# Fitting an antibody to holo-[acyl-carrier-protein] synthase

A phenylalanine sits on a helix of holo-[acyl-carrier-protein] synthase from the Patescibacteria group, and in our starting design, aromatic rings from an antibody Fv gather around it. All structures and binding changes here are computed predictions, not laboratory measurements.

Target sequence: MNKLKGVGIDIVDVSRFEKFNSKISDPFLKKVFFEKELGYCFSFKNPAPHLAGTFSAKEAVSKALGVKLFPFSEIEIRHGKDGEPVAFHKGKKISVNISITHTDTVAAAIAVA

Starting antibody: VH: QVQLVQSGAEVKKPGSSVKVSCKASGGTISNFPVSWVRQAPGQGLEWMGWIKPTFGFANYAQKFQGRVIITADESSNTAYMELNSLKSEDTAVYYCAKEPQDEDESDDEPPTFAFDIWGQGTMVTVSS VL: DIVLTQTPLSLPVSLGDQASISCRSSQSVEDEDEYSIFHWYLQKPGQSPKLLIYKESNRFSGVPDRFSGSGSGTDFTLKISRVEAEDLGVYFCSQTTGSPIITFGAGTKLELK

Co-folded model of the target and the binder:
């Protein structure tokens, strides 16, 4: 993937994930997120910005790779030793640089392959 | 300052279940994970799982998956740990613990699970 | 599963000695890019554990400056520059990883010679 020089970006409203604050068993969450991703996000005081950020990161990585991997079923976002986002596929690290940010209302991610 | 007060000691027979309570006072447990940690006599600490009380989201250590149920009741400000199919090896002191509720803590910082607040512990003895 | 190996398991000291306790994670090199944060606790007989050092090197509120934490990667050290009677007890390290999941070391008993 280093030879492709791909860039992906995604932005999403945090409000899209605010309803899950009281509906943890929602099928959408289990369809979109891996268990490790849900554990990470729900450990925060307010999980919605982190759910939105993780969603954006999965989309951004998929775009940077030229849609070779589907974002929700094939890309897992984990966090490195200093908290930096790292993408995985089937337990293997993907060579892609990721940055995630959010406000109270918007989350965004960029991925550079 | 938040304090965690646990239910009293219990003596159980093998094959039964135990449910230990952990009530917070001086604050709320809803916004941050509450962990359960046990310590067998003369042994080290063993993490069992955590719950996010507001959402009822629980995450369990693999060793306890299927035997432990961690729950919370926001209205009573209390977390619970239920351990089923008890064996003599489950004889231990059971603690609840939480990381700080720091109002200045950034939402961008990953959770650390540095347990600054611990309950007093609940001795559970499993004997035939 | 991650195992934290503490050395030594027992550390006899005289009051005023310097003490050093090691904690090493079995976390693989392949997993070093995953979330990883270390903490230290002291447990005195009949008491609950008390937080000493969080995030590898930060002293918790009220902890004397004779305690220091250091290390990187998978190898961490707690030092006590001058042991006092109130420091006796069992020291535990912990590691928070991935999902988050938490692992404790087996403990190091600091005791008088």
């Amino acid at each position: 993937m280093n030879k492709l020089k791909g860039v992906g970006i995604d932005i999403v409203d945090v409000s899209r994930f605010e309803k899950f604050n009281s509906k943890i068993s929602d099928p959408f969450l289990k369809k979109v997120f891996f268990e490790k991703e849900l554990g990470y996000c729900f450990s925060f005081k307010n999980p919605a910005p982190h759910l939105a950020g993780t969603f954006s990161a999965k989309e951004a990585v998929s775009k940077a790779l030229g849609v070779k991997l589907f974002p929700f079923s094939e890309i897992e976002i984990r966090h490195g030793k200093d908290g930096e986002p790292v993408a995985f596929h089937k337990g293997k690290k993907i060579s892609v640089n990721i940055s995630i940010t959010h406000t109270d209302t918007v989350a965004a991610a960029i991925a550079v392959a | 300052q938040v304090q965690l007060v646990q239910s009293g000691a219990e003596v159980k027979k093998p094959g039964s279940s135990v449910k230990v309570s952990c009530k917070a006072s001086g604050g709320t447990i809803s916004n941050f994970p509450v962990s359960w940690v046990r310590q067998a006599p003369g042994q080290g600490l063993e993490w069992m799982g955590w719950i996010k009380p507001t959402f009822g989201f629980a995450n369990y250590a693999q060793k306890f998956q299927g035997r432990v149920i961690i729950t919370a009741d926001e209205s009573s400000n209390t977390a619970y740990m239920e351990l089923n199919s008890l064996k003599s090896e489950d004889t231990a002191v059971y603690y609840c613990a939480k990381e700080p509720q720091d109002e200045d803590e950034s939402d961008d910082e990953p959770p650390t699970f540095a347990f600054d607040i611990w309950g007093q512990g609940t001795m559970v003895t499993v004997s035939s | 599963d991650i195992v934290l190996t503490q050395t030594p398991l027992s550390l006899p000291v005289s009051l005023g000695d310097q003490a050093s306790i090691s904690c090493r994670s079995s976390q693989s090199v392949e997993d070093e890019d995953e979330y990883s944060i270390f903490h230290w606790y002291l447990q005195k007989p009949g008491q609950s554990p008390k937080l000493l050092i969080y995030k590898e090197s930060n002293r918790f509120s009220g902890v004397p400056d004779r305690f220091s934490g250091s290390g990187s990667g998978t190898d961490f050290t707690l030092k006590i520059s001058r042991v006092e009677a109130e420091d006796l007890g069992v020291y535990f390290c912990s590691q928070t990883t991935g999902s988050p999941i938490i692992t404790f070391g087996a403990g190091t008993k600091l005791e008088l010679k």

Numbering runs sequentially along each chain. That phenylalanine is target F42, met by heavy-chain W50, F55 and F57, while light-chain CDR-L1 lies along target H79 to K81. Each mutant is built from and compared with the reference, the best design so far.

## 1. Light-chain Y35P

Following light-chain Y35P, the complex shows greatly impaired predicted binding. The CDR-L1 tyrosine rests against target H79, and their backbones share a hydrogen bond. Proline, which has no amide hydrogen to donate, contacts target G80 instead. Heavy-chain K52 also loses its bond to target F42, so the cost may not be purely local.

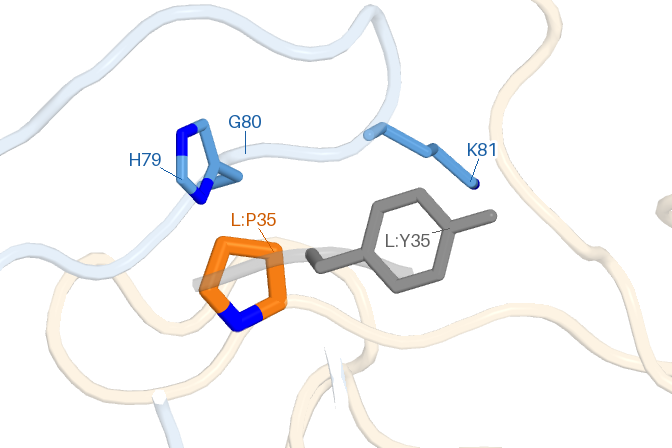
Light-chain Y35P beside target H79, G80 and K81, with the old side chain gray, the new one orange and target residues blue. These views use one predicted model apiece and draw its polar contacts as dashes; the text goes by what most predictions agree on, which may be fewer bonds.

## 2. Heavy-chain K52D

The model suggests that heavy-chain K52D leaves affinity far lower than before. This CDR-H2 lysine hydrogen-bonds to the backbone of target F42, F44 and K45. With aspartate, the antibody cannot be placed reliably, plausibly because a short, negative side chain cannot donate bonds to backbone carbonyls.

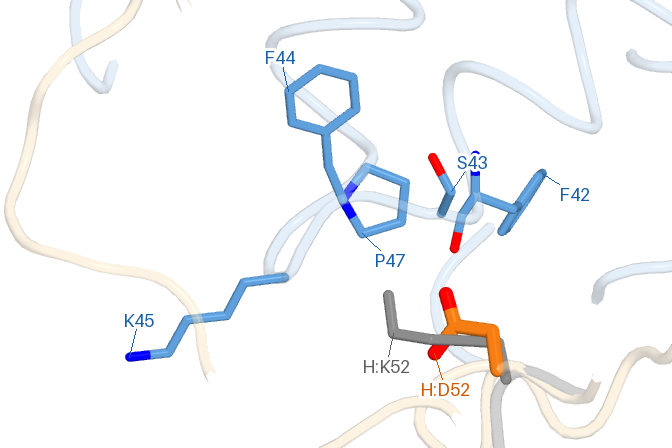
Heavy-chain K52D laid onto the reference pose, near target F42, F44 and K45.

## 3. Heavy-chain E109D and light-chain P100L

With heavy-chain E109D and light-chain P100L, predicted binding moves downward. Either acid in CDR-H3 only grazes target F44. In CDR-L3, leucine trades proline's contacts with target G39 and S43 for Y40. Despite gains elsewhere, heavy-chain W50 and K52 lose contacts with target F42, and heavy-chain F113 leaves S43. The bulkier leucine may shift the antibody on the helix, though this pair cannot isolate its effect.

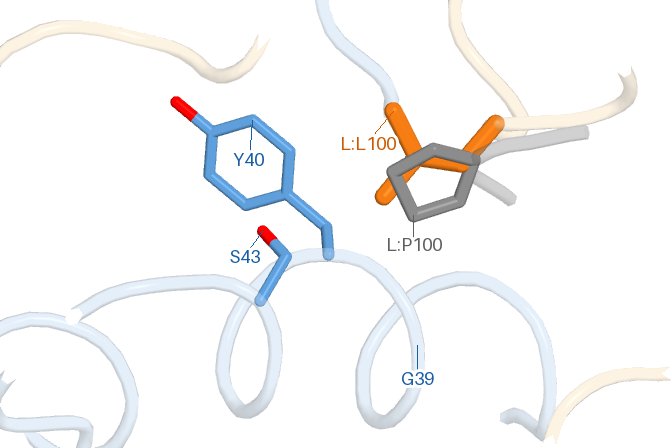
Light-chain P100L with target G39, Y40 and S43.

## 4. Light-chain S99K

After light-chain S99K, modelled binding is much weaker. The CDR-L3 serine brushes target K36, G39 and Y40, whereas the mutant has no dependable binding geometry. Crowding or repulsion from target K36 could be responsible.

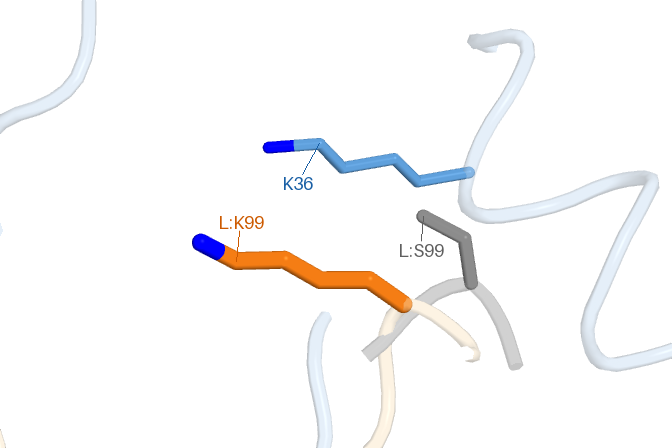
Light-chain S99K beside target K36.

## 5. Heavy-chain F55Y

The model puts affinity higher with heavy-chain F55Y, and this mutant becomes the reference. The CDR-H2 ring still lies against target N21, F42 and P47, and now adds a hydrogen bond to the K45 backbone. Some CDR-H3 contacts rearrange too, but the likely benefit is a polar group added without sacrificing the ring's packing.

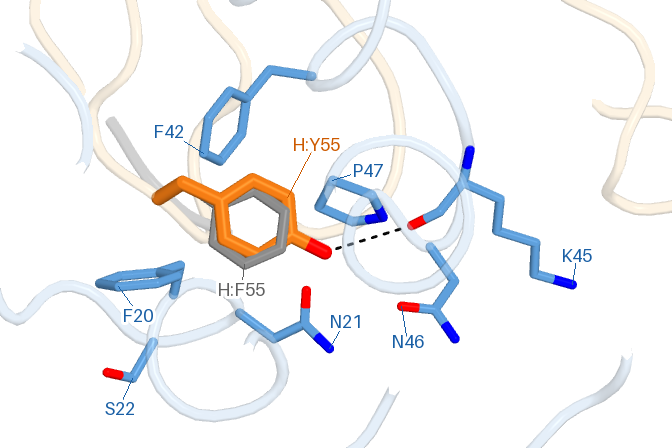
Heavy-chain F55Y among target N21, F42, K45 and P47.

## 6. Light-chain Y35P

On the new reference, light-chain Y35P sends predicted binding downward. Proline keeps contact with target H79 but gives up tyrosine's backbone bonds to H79 and G80. Light-chain D33 also loses its bond to target G80, suggesting that the loop loosens in this setting.

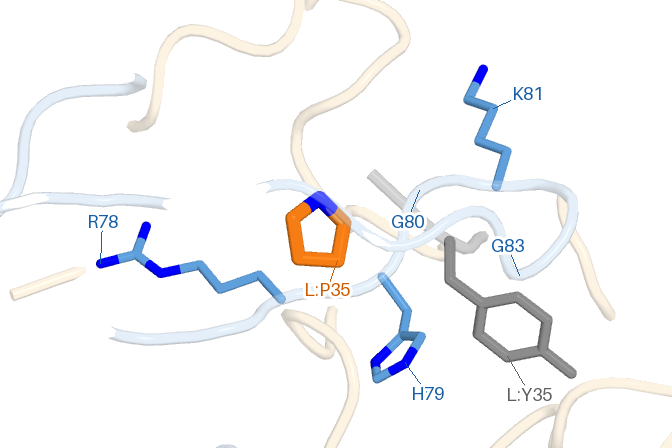
Light-chain Y35P alongside target H79, G80 and K81.

## 7. Heavy-chain P111T and light-chain Y35N

Following heavy-chain P111T and light-chain Y35N, computed binding is severely impaired. In the reference, the CDR-H3 proline sits against target S43 and the tyrosine against target H79. The mutant yields no trustworthy complex. Lost loop rigidity or lost aromatic surface could matter, but the two cannot be separated.

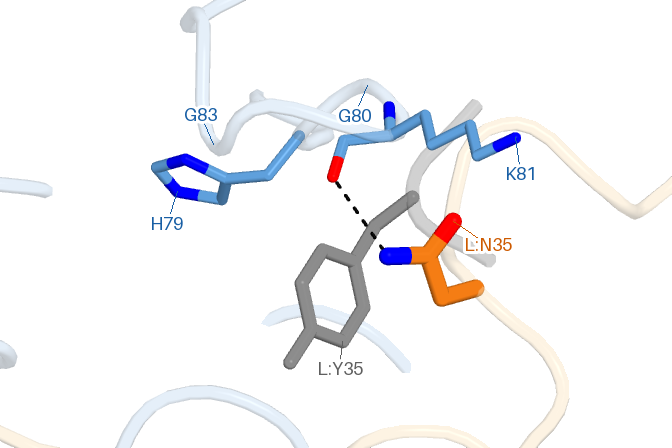
Light-chain Y35N near target H79, G80 and K81.

## 8. Heavy-chain D108H

The model suggests that heavy-chain D108H leaves affinity much lower. This CDR-H3 aspartate only skims target F44, H50 and H102 in the reference, yet with histidine the antibody's placement becomes uncertain. Such light contacts do not explain so large a loss.

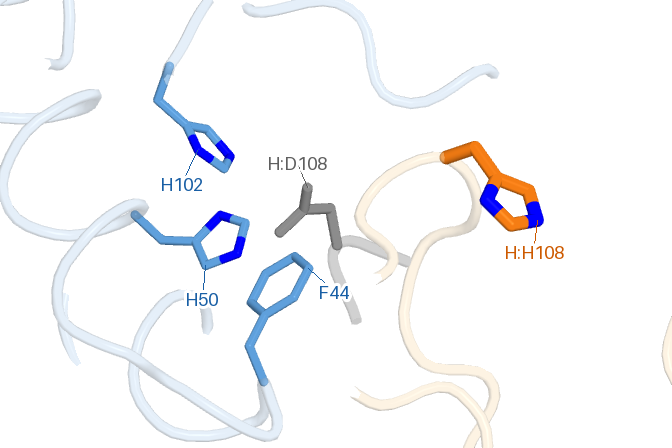
Heavy-chain D108H laid onto the reference pose, with target F44, H50 and H102.

## 9. Heavy-chain F113Y and light-chain S99H

For heavy-chain F113Y with light-chain S99H, the predicted direction is steeply downward. Beforehand, the CDR-H3 phenylalanine just reaches target S43, and the serine shares a backbone hydrogen bond with target Y40. Afterward, no reliable pose emerges. Both substitutions add bulk near the helix, and either might be poorly accommodated.

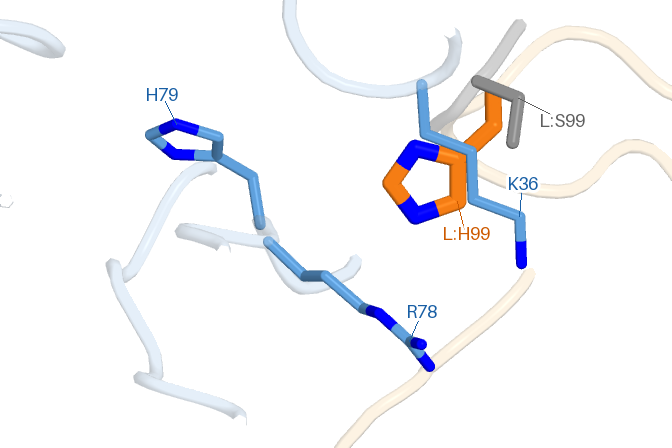
Light-chain S99H with target K36, R78 and H79.

## 10. Heavy-chain E105Q and light-chain D33Y

Following heavy-chain E105Q and light-chain D33Y, predicted binding is essentially unchanged, so the reference stays. Heavy-chain position 105, in CDR-H3, makes no lasting target contact either way. In CDR-L1, aspartate's salt bridge to target K93 and backbone bond to G80 give way to tyrosine packing against target V86, F88 and K93. The new packing may roughly repay the lost polar contacts.

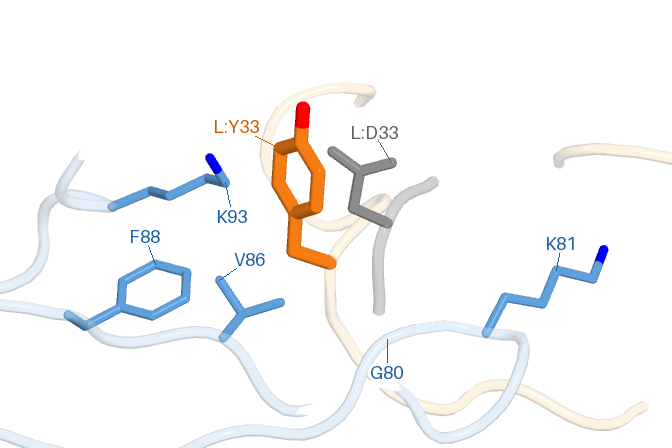
Light-chain D33Y near target G80, V86, F88 and K93.

## 11. Light-chain P100L

The model puts affinity far lower with light-chain P100L alone. Proline nestles against target G39 and S43, while leucine makes only glancing contact there. Hydrogen bonds also vanish between heavy-chain K52 and target F42, light-chain S99 and target Y40, and light-chain D33 and target G80. A larger side chain here appears to unsettle the wider interface.

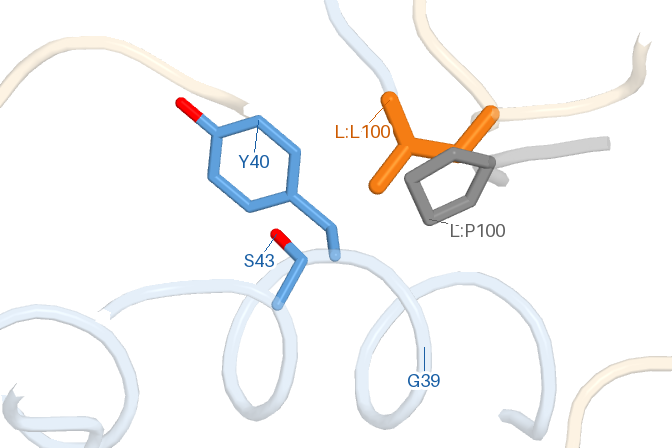
Light-chain P100L beside target G39, Y40 and S43.

## 12. Heavy-chain Y55Q and light-chain P100G

With heavy-chain Y55Q and light-chain P100G, predicted binding moves upward, and both substitutions enter the reference. Glutamine preserves the packing against target N21, F42 and P47, and bonds to the backbone of N21 instead of K45. Glycine gives up proline's contacts with target G39 and S43.

Elsewhere, heavy-chain N31, K52 and D107 gain contacts with target K45, F42 and N46, respectively, while contacts from heavy-chain W50 to target G39 and light-chain S99 to target Y40 disappear. Glutamine may suit the partly polar patch, or glycine may make room for the antibody to settle. Neither can take the credit alone.

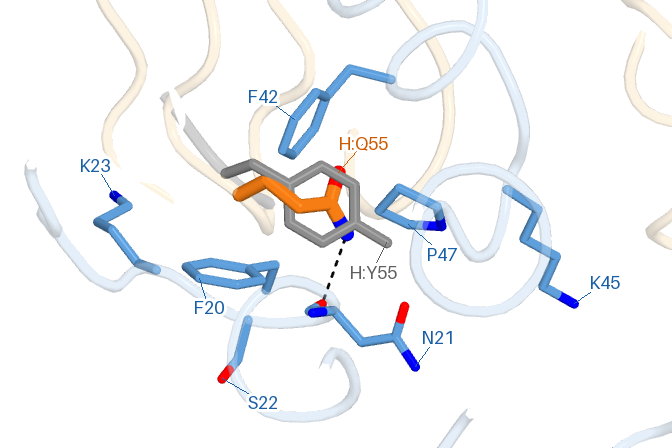
Heavy-chain Y55Q among target N21, F42, K45 and P47.

## 13. Heavy-chain P53D and N59T

After heavy-chain P53D and N59T, both in CDR-H2, the complex shows much poorer predicted binding. Proline has no persistent target contact, and aspartate only brushes target N21 and S22. Position 59 grazes target G39 either way. Heavy-chain K52 loses its bond to target F42, and the new contacts of heavy-chain N31 and D107 go too. Perhaps the proline shapes the loop that presents K52, although N59T could also contribute.

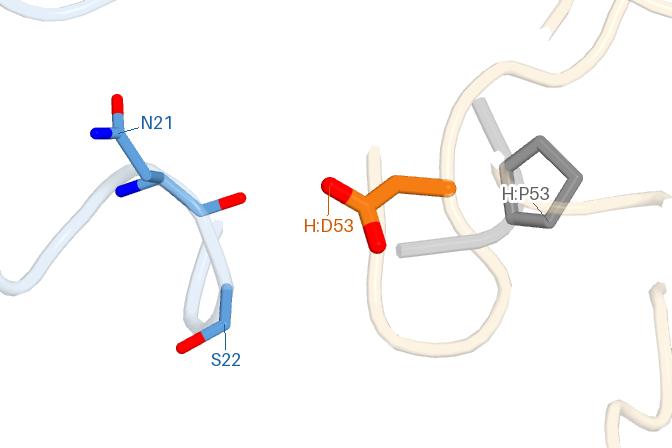
Heavy-chain P53D near target N21 and S22.

## 14. Light-chain Y35P

The model suggests that light-chain Y35P now leaves affinity about where it was, and the reference is kept. Tyrosine's backbone bonds to target H79 and G80 and its packing against H79 and K81 dwindle to faint contact with G80 and K81. A new salt bridge between light-chain E56 and target K81 may compensate. The cost of this substitution seems to depend on the rest of the antibody.

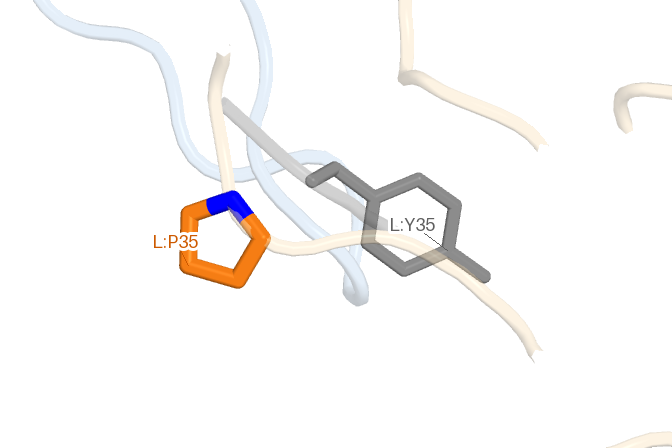
Light-chain Y35P, with the old binder laid onto the new pose and no target residue close enough to draw.

## 15. Heavy-chain F113Y and light-chain S99T

For heavy-chain F113Y with light-chain S99T, predicted binding heads sharply downward. The reference phenylalanine leans on target S43 and the serine on target K36, but the mutant cannot be positioned with confidence. Even an added hydroxyl or methyl may crowd this region. Since F113Y never appears alone, its share is unknown.

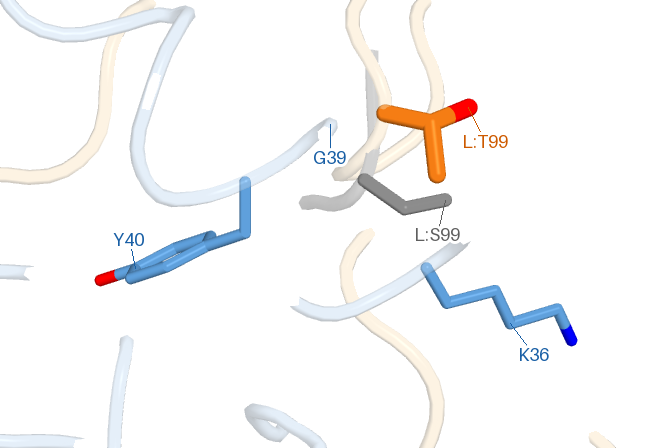
Light-chain S99T with target K36, G39 and Y40.

## What this target wants

The best design is mutant 12, which differs from the start by heavy-chain F55Q and light-chain P100G. It is predicted to bind far better, with a confidently modelled interface.

Final antibody: VH: QVQLVQSGAEVKKPGSSVKVSCKASGGTISNFPVSWVRQAPGQGLEWMGWIKPTQGFANYAQKFQGRVIITADESSNTAYMELNSLKSEDTAVYYCAKEPQDEDESDDEPPTFAFDIWGQGTMVTVSS VL: DIVLTQTPLSLPVSLGDQASISCRSSQSVEDEDEYSIFHWYLQKPGQSPKLLIYKESNRFSGVPDRFSGSGSGTDFTLKISRVEAEDLGVYFCSQTTGSGIITFGAGTKLELK

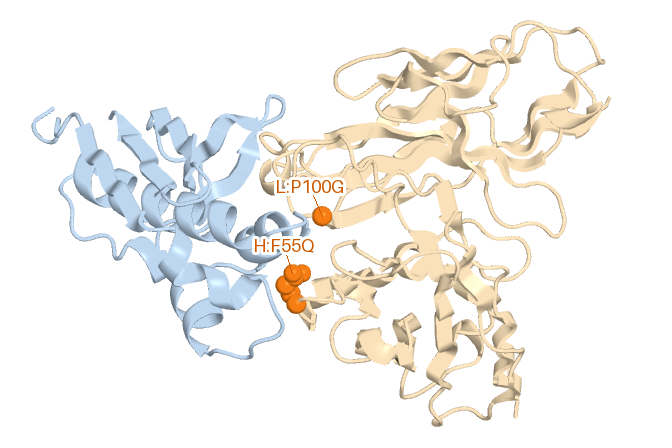
The whole final complex, with the target pale blue, the antibody pale orange, and the changed positions, heavy-chain F55Q and light-chain P100G, as orange spheres.

The predictions favor an interface built around target F42 and S43. Heavy-chain W50 and F57 supply aromatic packing, heavy-chain P111 and F113 cover S43, and heavy-chain K52 offers a long, positive donor to the target backbone. At heavy-chain position 55, they favor a side chain that both packs and hydrogen-bonds: tyrosine, or glutamine when paired with light-chain G100.

On the light chain, the modelled preference is for small residues at positions 99 and 100. Light-chain D33 and E34 pair with target K93 and K36, although tyrosine at 33 appears tolerated. Light-chain Y35 is the safer choice along target H79 to K81, as proline at best breaks even.

The predictions argue against aspartate at heavy-chain 52, histidine at heavy-chain 108, lysine at light-chain 99 and leucine at light-chain 100. Replacing heavy-chain P53, N59, P111 or F113 also looks risky, though that evidence comes only from paired substitutions. A residue that hardly touches this target is not necessarily free to change.